# Designing a minibinder for S-adenosylmethionine decarboxylase

Target, S-adenosylmethionine decarboxylase from Bacteroidota: MSYIPGLHILAEIITEEQYLLEEFSSLKEYLNELVKRYELTEVGQVFHNFQPAGFTGVLCLTESHISIHTWPENHLLTLDIYLSNYQKQNDQKARDIFENLKIFFRAKSFNVQEIKR

Starting binder: GEKVEPTEEQKRAFNKAYGYYFLYRLEARGYGADSEQAQEALEELEEAIEEFEEEYGLDVRYDDDDIDVYER

Predicted starting complex, target first:
């Protein structure tokens, strides 16, 4: 069985809605819904709120991971979406999840790189 | 019309409407349905629905529990 590279999306998002960057509860709920919709299998998650504001979070999946880190004072978040391509169909799933995260954060602008690995 | 199982292309196009639908529900619950946040999400949802319906000739219907695609 040969290894098939997965899609790794690396992105930075700018949002004017700073409240979305300050604590993780809303994002966690949104990610849980995305996991259901895209039929992903979660094996664990860790989220942490910083003081006075900002958060980091990682969703560990059997397919790999989704991670988000926020910088509220810069109106910025960074994210990774990496999905294994054991079945190859996960590339579009990763892109769809990225589109939904842009919606959640009300993205004003973004940078994105896609890497197959 | 009857509920439709979307094609793969239609699922990708539907992603925008789905994203705003869930955002609307989350913000309506958290900030109130008449909040600025929830109303902005609702406006984006309705625009995304209109775009999808126009492109594919299908209907999108939603309620408190789900959003789905139907034949006209």
């Amino acid at each position: 069985m040969s290894y098939i590279p997965g899609l790794h999306i690396l992105a930075e998002i700018i949002t004017e809605e700073q409240y979305l960057l300050e604590e993780f509860s809303s994002l966690k709920e949104y990610l849980n819904e995305l996991v259901k919709r895209y039929e992903l299998t979660e094996v664990g998650q860790v989220f942490h709120n910083f003081q006075p504001a900002g958060f980091t979070g990682v969703l560990c999946l059997t397919e790999s991971h989704i991670s988000i880190h926020t910088w509220p004072e810069n109106h910025l978040l960074t994210l990774d979406i990496y999905l294994s391509n054991y079945q190859k169909q996960n590339d579009q799933k990763a892109r769809d999840i990225f589109e939904n995260l842009k919606i959640f954060f009300r993205a004003k602008s973004f940078n994105v790189q896609e890497i197959k690995r | 019309g009857e509920k439709v199982e979307p094609t793969e292309e239609q699922k990708r196009a539907f992603n925008k409407a789905y994203g705003y639908y869930f955002l609307y529900r989350l913000e309506a619950r958290g900030y109130g349905a008449d909040s600025e946040q929830a109303q902005e999400a609702l406006e984006e949802l309705e625009e995304a629905i209109e775009e999808f319906e126009e492109e594919y000739g299908l209907d999108v219907r939603y309620d408190d529990d789900d959003i789905d695609v139907y034949e006209r």

All structures and outcomes here are computed predictions, and no binding has been measured.

## The face toward the target's helices

Problem: Up, down or flat: where does predicted binding go after Y18H?

Solution: Up. The binder's Tyr18 hydrogen-bonds to the target's Glu33 and rests against Arg37, whereas His18 both touches and hydrogen-bonds to Arg37. The smaller ring may fit better beside that arginine. Although the binder's Glu27 loses a hydrogen bond to the target's Tyr19, this candidate becomes the best design so far.

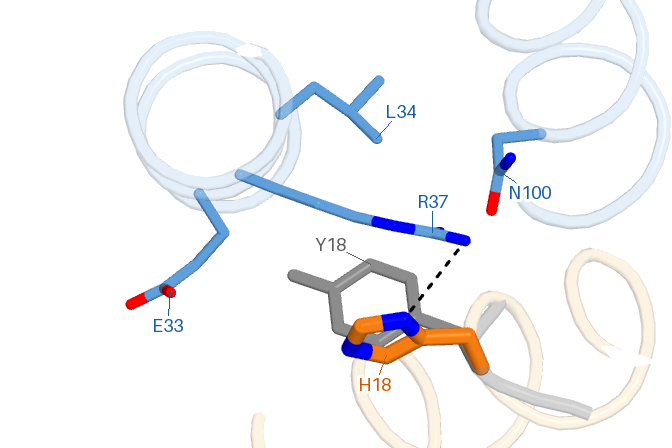
Y18H, with the old side chain in gray, the new one in orange and the target's Glu33, Leu34, Arg37 and Asn100 in blue. Here and below, any dashes link polar atoms that lie close in one sampled model; the text counts only contacts that most of the models share.

Problem: How would R12Y/R29K/Q37M change modelled engagement with the target?

Solution: It weakens sharply, with no reliable placement of the binder. Before the change, the binder's Arg29 forms a salt bridge with the target's Glu29, Gln37 has a backbone hydrogen bond with the target's Arg106, and Arg12 grazes the target's Gln92. No single substitution can be blamed.

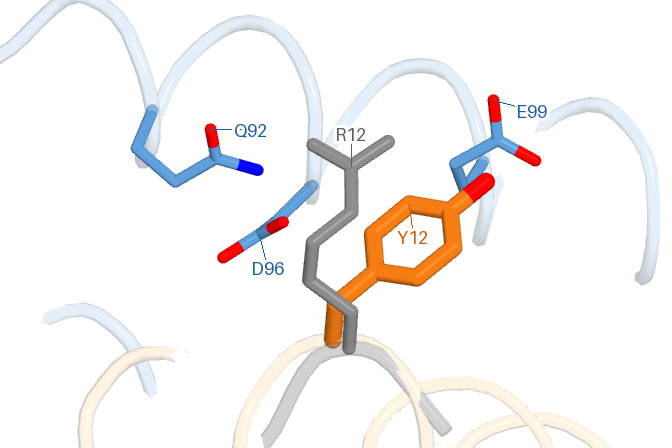
R12Y near the target's Gln92, Asp96 and Glu99.

Problem: Where does Y31N/Q37Y/A41I stand against the best design so far in predicted binding?

Solution: Behind it. The binder's Tyr37 lies against the target's Arg106 without the earlier hydrogen bond, while its Asn31 and Ile41 make no lasting contact. The binder's Glu27 also loses its salt bridge to Arg106, so the new ring may be a poor exchange for polar partners.

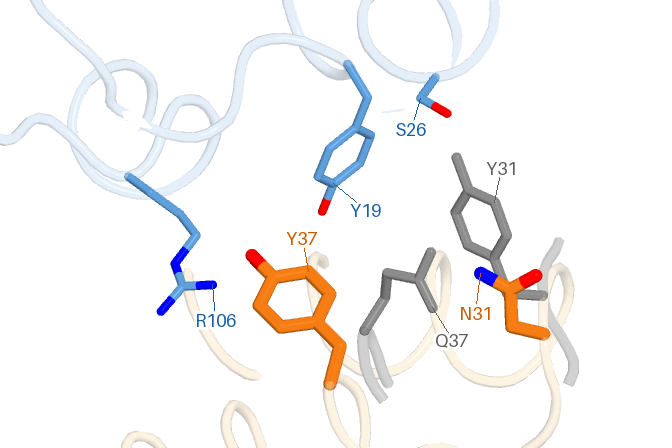
Q37Y and Y31N with the target's Tyr19, Ser26 and Arg106.

Problem: Does N15F/Y20Q/R25H send predicted binding up, down or nowhere?

Solution: Far down, and the complex becomes uncertain. The binder's Asn15 hydrogen-bonds to the target's Arg37, Tyr38, Asn100 and the backbone of Asp96, which a phenylalanine side chain cannot do. The candidate also gives up the binder's Tyr20 ring against the target's Ile103, and either loss could matter.

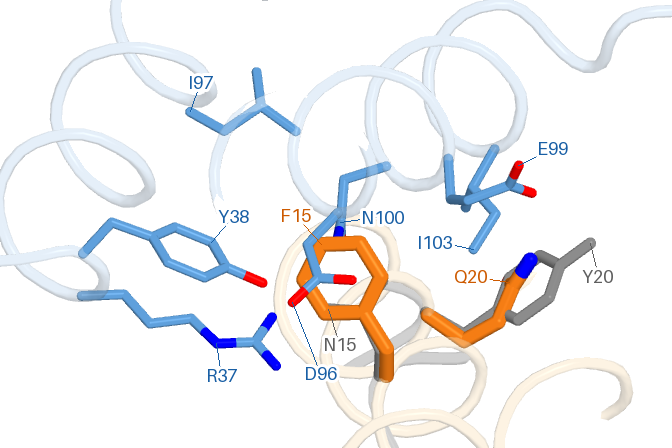
N15F and Y20Q laid onto the earlier pose, near the target's Arg37, Tyr38, Asn100 and Ile103.

## Around the target's Ile103, Phe104 and Arg106

Problem: What would L23I do to modelled engagement?

Solution: It weakens it. Like leucine, the binder's Ile23 sits against the target's Ile103 and Phe104, but the binder's Asn15 loses hold of the target's Asp96 and Asn100. The binder's Glu27 regains its bond to the target's Tyr19, while its Glu40 nears the like-charged target Glu17. Branching closer to the backbone may nudge the helix out of place.

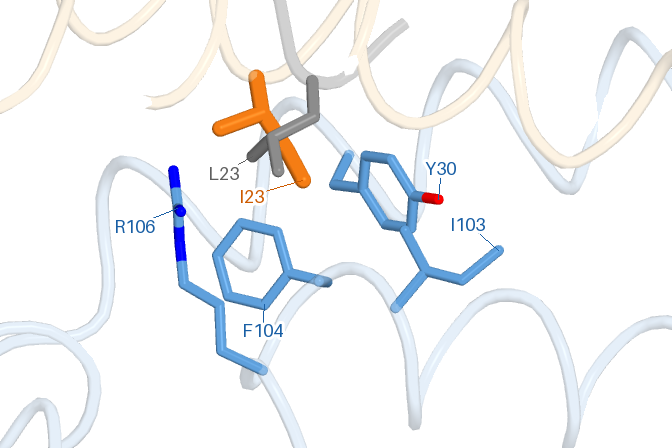
L23I among the target's Tyr30, Ile103, Phe104 and Arg106.

Problem: Is R12M/E40F/A41I predicted to be ahead of, behind or level with the best design so far?

Solution: Far behind, with no dependable binding mode. The binder's Arg12 only brushes the target's Gln92, and its Glu40 and Ala41 only brush the target's Arg106. Such light contacts do not explain the drop.

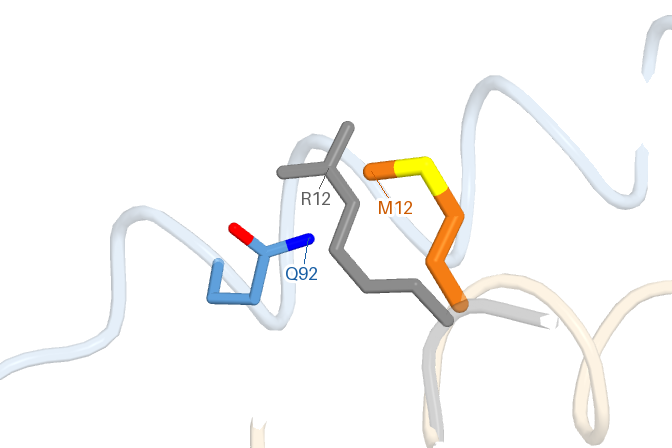
R12M beside the target's Gln92.

Problem: Up, down or flat: what is predicted for N15W/L23F/Q37W?

Solution: Steeply down, with no trustworthy docking. Large rings replace the binder's hydrogen-bonding Asn15, its Leu23 against the target's Ile103 and Phe104, and its Gln37 beside the target's Arg106. Crowding is a plausible cause, though its location is unclear.

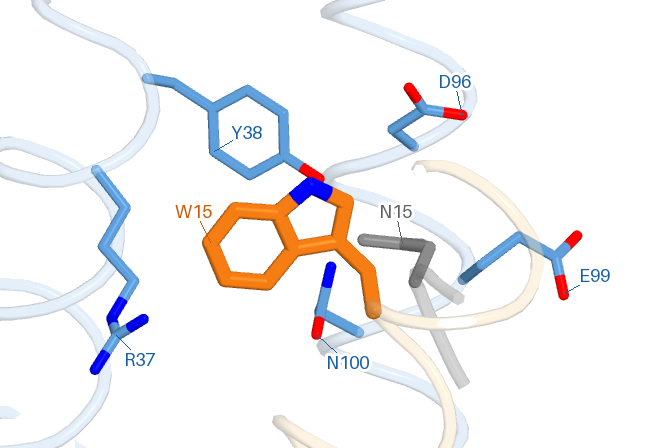
N15W near the target's Arg37, Tyr38, Asp96 and Asn100.

Problem: How would F22Y/E40W/A41D alter predicted engagement?

Solution: It weakens greatly. The binder's Tyr22 keeps phenylalanine's contacts with the target's Tyr30 and Glu33 but loses Arg37. The binder's Trp40 now leans on the target's Arg106, and its Asp41 forms a salt bridge there. These apparently useful additions leave the size of the loss unexplained.

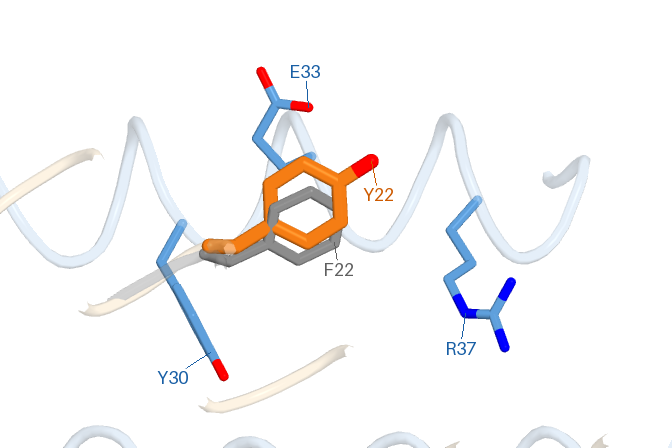
F22Y with the target's Tyr30, Glu33 and Arg37.

## Along the binder's first helix

Problem: Where does E27Y stand relative to the best design so far in modelled binding?

Solution: Far ahead, and it is carried forward. The binder's Glu27 pairs with the target's Arg106, whereas Tyr27 lies against the target's Glu17 and hydrogen-bonds to it. A ring tipped with a hydroxyl probably suits this acidic loop residue better than another negative charge.

The pose also shifts. The binder's Lys11 gains a salt bridge to the target's Glu39, although its Glu8 approaches that same acid. Its Arg12 reaches the target's Asp96, while its Asn15 loses earlier bonds to Asp96 and Asn100. The gain may belong to the whole rearrangement.

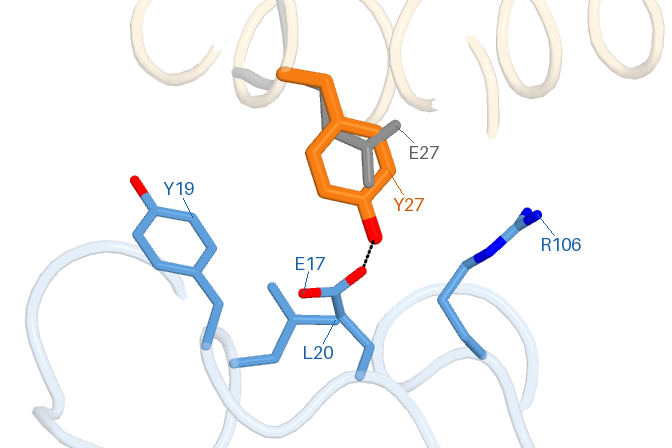
E27Y with the target's Glu17, Tyr19, Leu20 and Arg106, the old binder laid onto the new pose.

Problem: Does predicted binding rise, fall or hold after N15F/Y20K/R29Y?

Solution: It falls a long way, and no clear complex emerges. The candidate removes the binder's Asn15 amide at the target's Tyr38, its Tyr20 ring on the target's Ile103, and its Arg29 charge opposite the target's Glu29. Their separate costs are unknown.

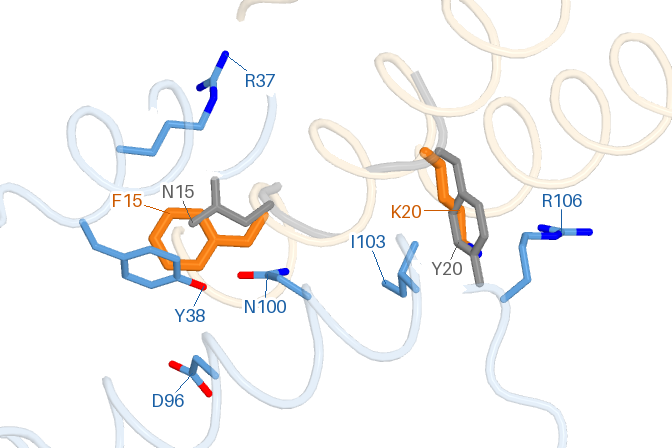
N15F and Y20K laid onto the earlier pose, near the target's Arg37, Tyr38, Asn100 and Ile103.

Problem: How would K16E/H18V/G19S affect modelled engagement?

Solution: It strengthens it, and all of these substitutions are kept. The binder's Glu16 touches the target's Ile103 as lysine did, while its Val18 gives up histidine's hydrogen bonds and only skims the target's Glu33 and Arg37. Where glycine hardly reached, the binder's Ser19 hydrogen-bonds to the target's Tyr30 and nestles against Tyr30 and Ile103.

The binder's Leu23 and Leu26 also meet the target's Leu20, and its Arg25 pairs with the target's Glu29. This candidate alone cannot apportion the credit.

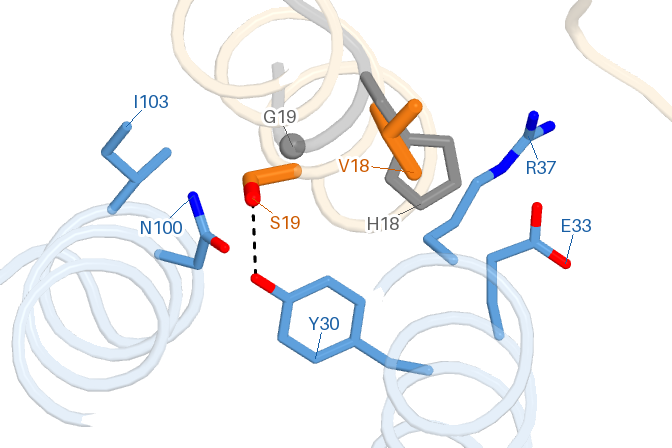
H18V and G19S with the target's Tyr30, Glu33, Arg37 and Ile103.

Problem: How does N15Q/E16V/Y31V compare with the best design so far in predicted binding?

Solution: It is far behind. The binder's Gln15 spreads over the target's Leu34, Arg37, Tyr38 and Asn100 but lacks asparagine's hydrogen bond to Tyr38. The new valines keep the contacts with the target's Ile103 and Tyr19. Elsewhere, the binder's Tyr27 stops resting on the target's Glu17, and its Asp68 loses a salt bridge to the target's Arg37. Broader contact may not make up for these specific pairings.

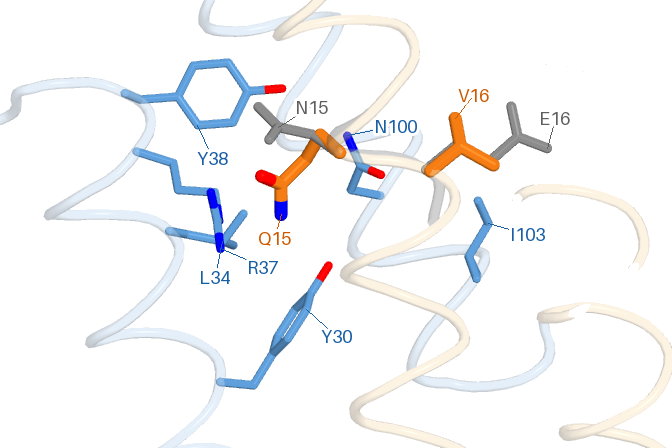
N15Q and E16V near the target's Leu34, Arg37, Tyr38, Asn100 and Ile103.

## Beside the target's Tyr30 and Glu33

Problem: Up, down or flat: which way does S19G move predicted binding?

Solution: Down. The binder's Gly19 loses the hydrogen bond to the target's Tyr30 and scarcely reaches Tyr30 or Ile103. New contacts, from the binder's Val18 to the target's Arg37 and its Tyr27 to the target's Arg106, do not compensate. This reversal isolates serine as a contributor, probably through its hydroxyl and modest bulk.

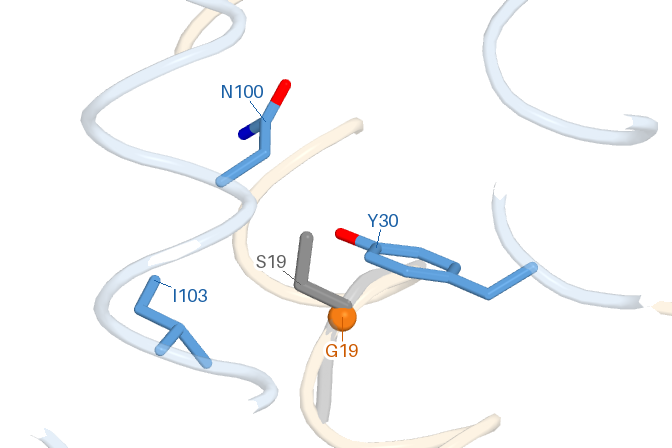
S19G with the target's Tyr30, Asn100 and Ile103.

Problem: What does V18E do to modelled engagement?

Solution: It weakens it greatly. The binder's Glu18 touches the target's Arg37 without forming a salt bridge, and the target's nearby Glu33 may repel it. Some contacts appear elsewhere, but the binder's Lys11, Phe14 and Phe22 lose the target's Glu39, Arg37 and Phe104, respectively.

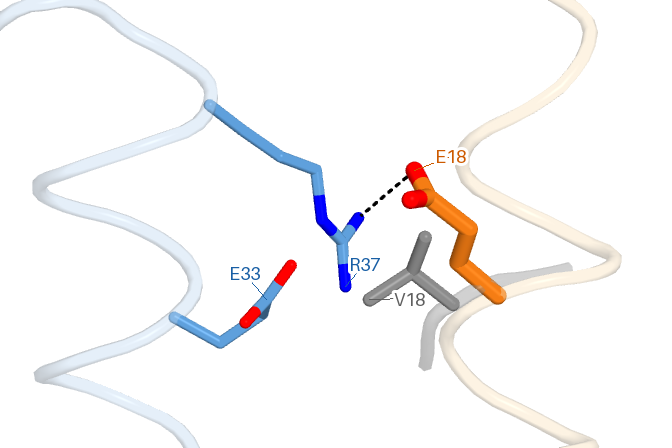
V18E by the target's Glu33 and Arg37.

Problem: Where is S19Q predicted to stand against the best design so far?

Solution: Far behind, with no credible placement on the target. Glutamine can form hydrogen bonds, but it is much longer than the binder's Ser19. Together with the glycine result, this suggests that the space by the target's Tyr30 and Ile103 needs filling but holds only a small side chain.

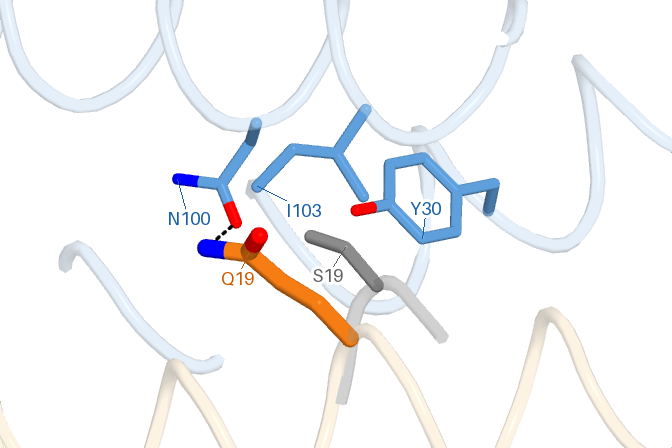
S19Q near the target's Tyr30, Asn100 and Ile103.

## The flanks of the interface

Problem: Is predicted binding up, down or flat with N15R/Y21F/Y27L?

Solution: Far down, and the binder's position is unresolved. The binder's Leu27 cannot reproduce tyrosine's hydrogen bond to the target's Glu17, and its Arg15 would put a long, positive side chain near the target's Arg37. Either could contribute. The binder's Tyr21 has no lasting target contact to lose.

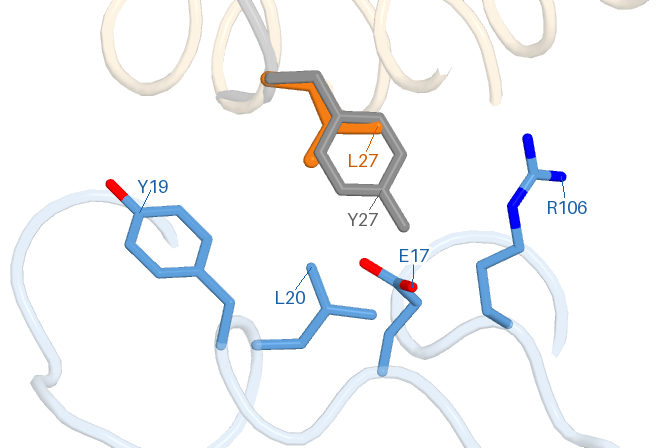
Y27L laid onto the earlier pose, with the target's Glu17, Tyr19, Leu20 and Arg106.

Problem: How would N15H/E40S/E44N change predicted engagement?

Solution: It weakens drastically, leaving no convincing complex. A ring replaces the binder's Asn15 at the target's Tyr38. The binder also sheds negative charge near the target's Arg106, where its Glu44 forms a salt bridge and its Glu40 makes glancing contact. The effects cannot be separated.

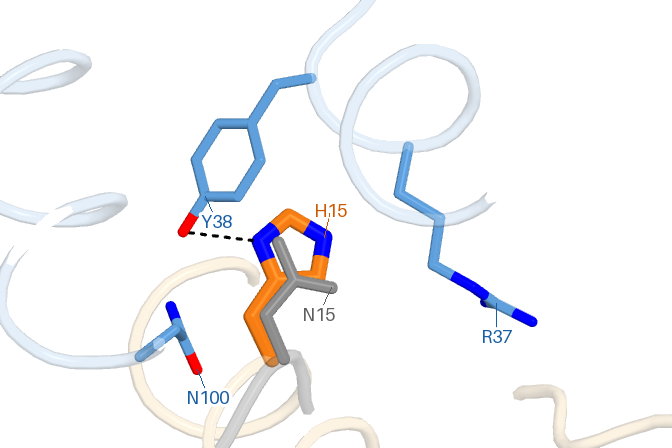
N15H near the target's Arg37, Tyr38 and Asn100.

Problem: Is R12K ahead of, behind or level with the best design so far in modelled binding?

Solution: About level, so it is not adopted. The binder's Arg12 forms a salt bridge with the target's Asp96, while Lys12 simply rests against it. That bridge appears dispensable, at least while the positive charge remains.

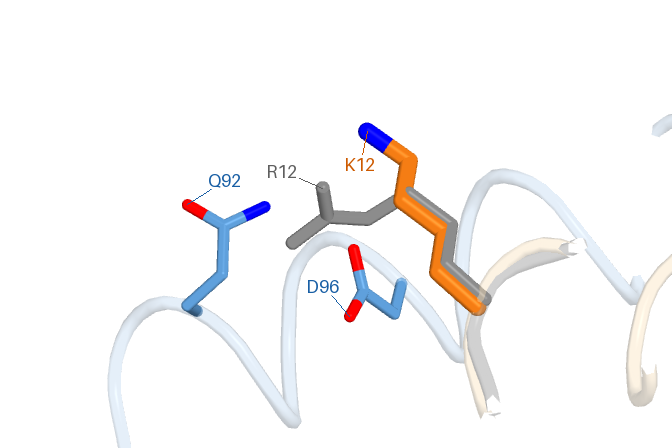
R12K beside the target's Gln92 and Asp96.

Problem: Does E16Y take predicted binding up, down or nowhere?

Solution: Down. The binder's Tyr16 keeps the contact with the target's Ile103 and adds Glu99. Hydrogen bonds also appear from the binder's Ser19 to the target's Asn100 and from its Tyr31 to the target's Glu17. These gains do not explain the decline, and Glu16 stays.

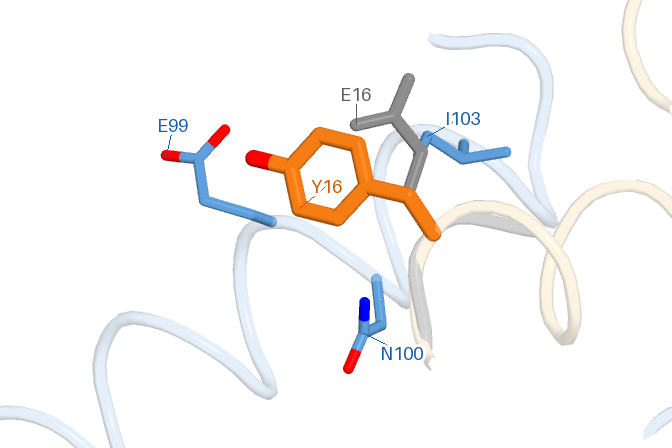
E16Y with the target's Glu99, Asn100 and Ile103.

## What this target wants from a binder

The best design overall carries K16E/Y18V/G19S/E27Y relative to the start and is predicted to bind far better, with a confidently modelled interface.

Final binder: GEKVEPTEEQKRAFNEAVSYYFLYRLYARGYGADSEQAQEALEELEEAIEEFEEEYGLDVRYDDDDIDVYER

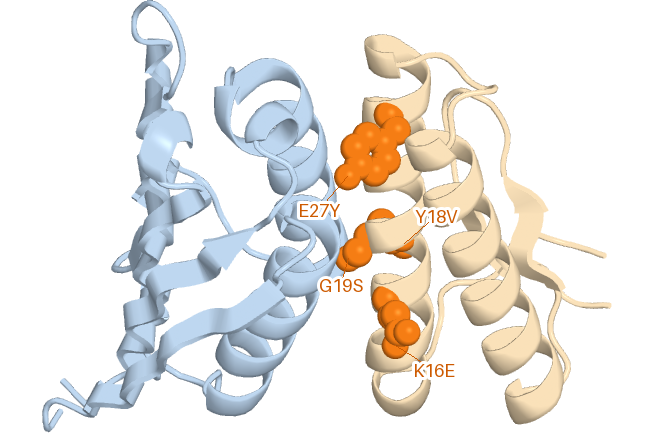
The whole final complex, with the target in pale blue, the binder in pale orange and the side chains that differ from the start as orange spheres.

The predictions most clearly favor two binder residues: Tyr27, offering a ring and hydroxyl to the target's Glu17 and Leu20, and a small, hydrogen-bonding Ser19 against the target's Tyr30 and Ile103. Around them, the binder's Tyr20, Phe22, Leu23, Leu26 and Tyr31 supply aromatic and nonpolar cover for the target's Tyr19, Leu20, Tyr30, Ile103 and Phe104. Asn15 looks worth keeping opposite the target's Tyr38, since every candidate replacing it fares far worse, though always with other substitutions.

The modelled rim pairs opposite charges. The binder's Lys11 meets the target's Glu39, and Arg25 and Arg29 meet its Glu29. The binder's Glu44 and Asp68 meet the target's Arg106 and Arg37, respectively. Either arginine or lysine serves at binder position 12.

The predictions disfavor tyrosine at binder position 16, glutamate at 18, glycine or glutamine at 19, and isoleucine at 23. They give no support to adding bulk near the target's Arg106, and extra contacts alone do not reliably improve a candidate.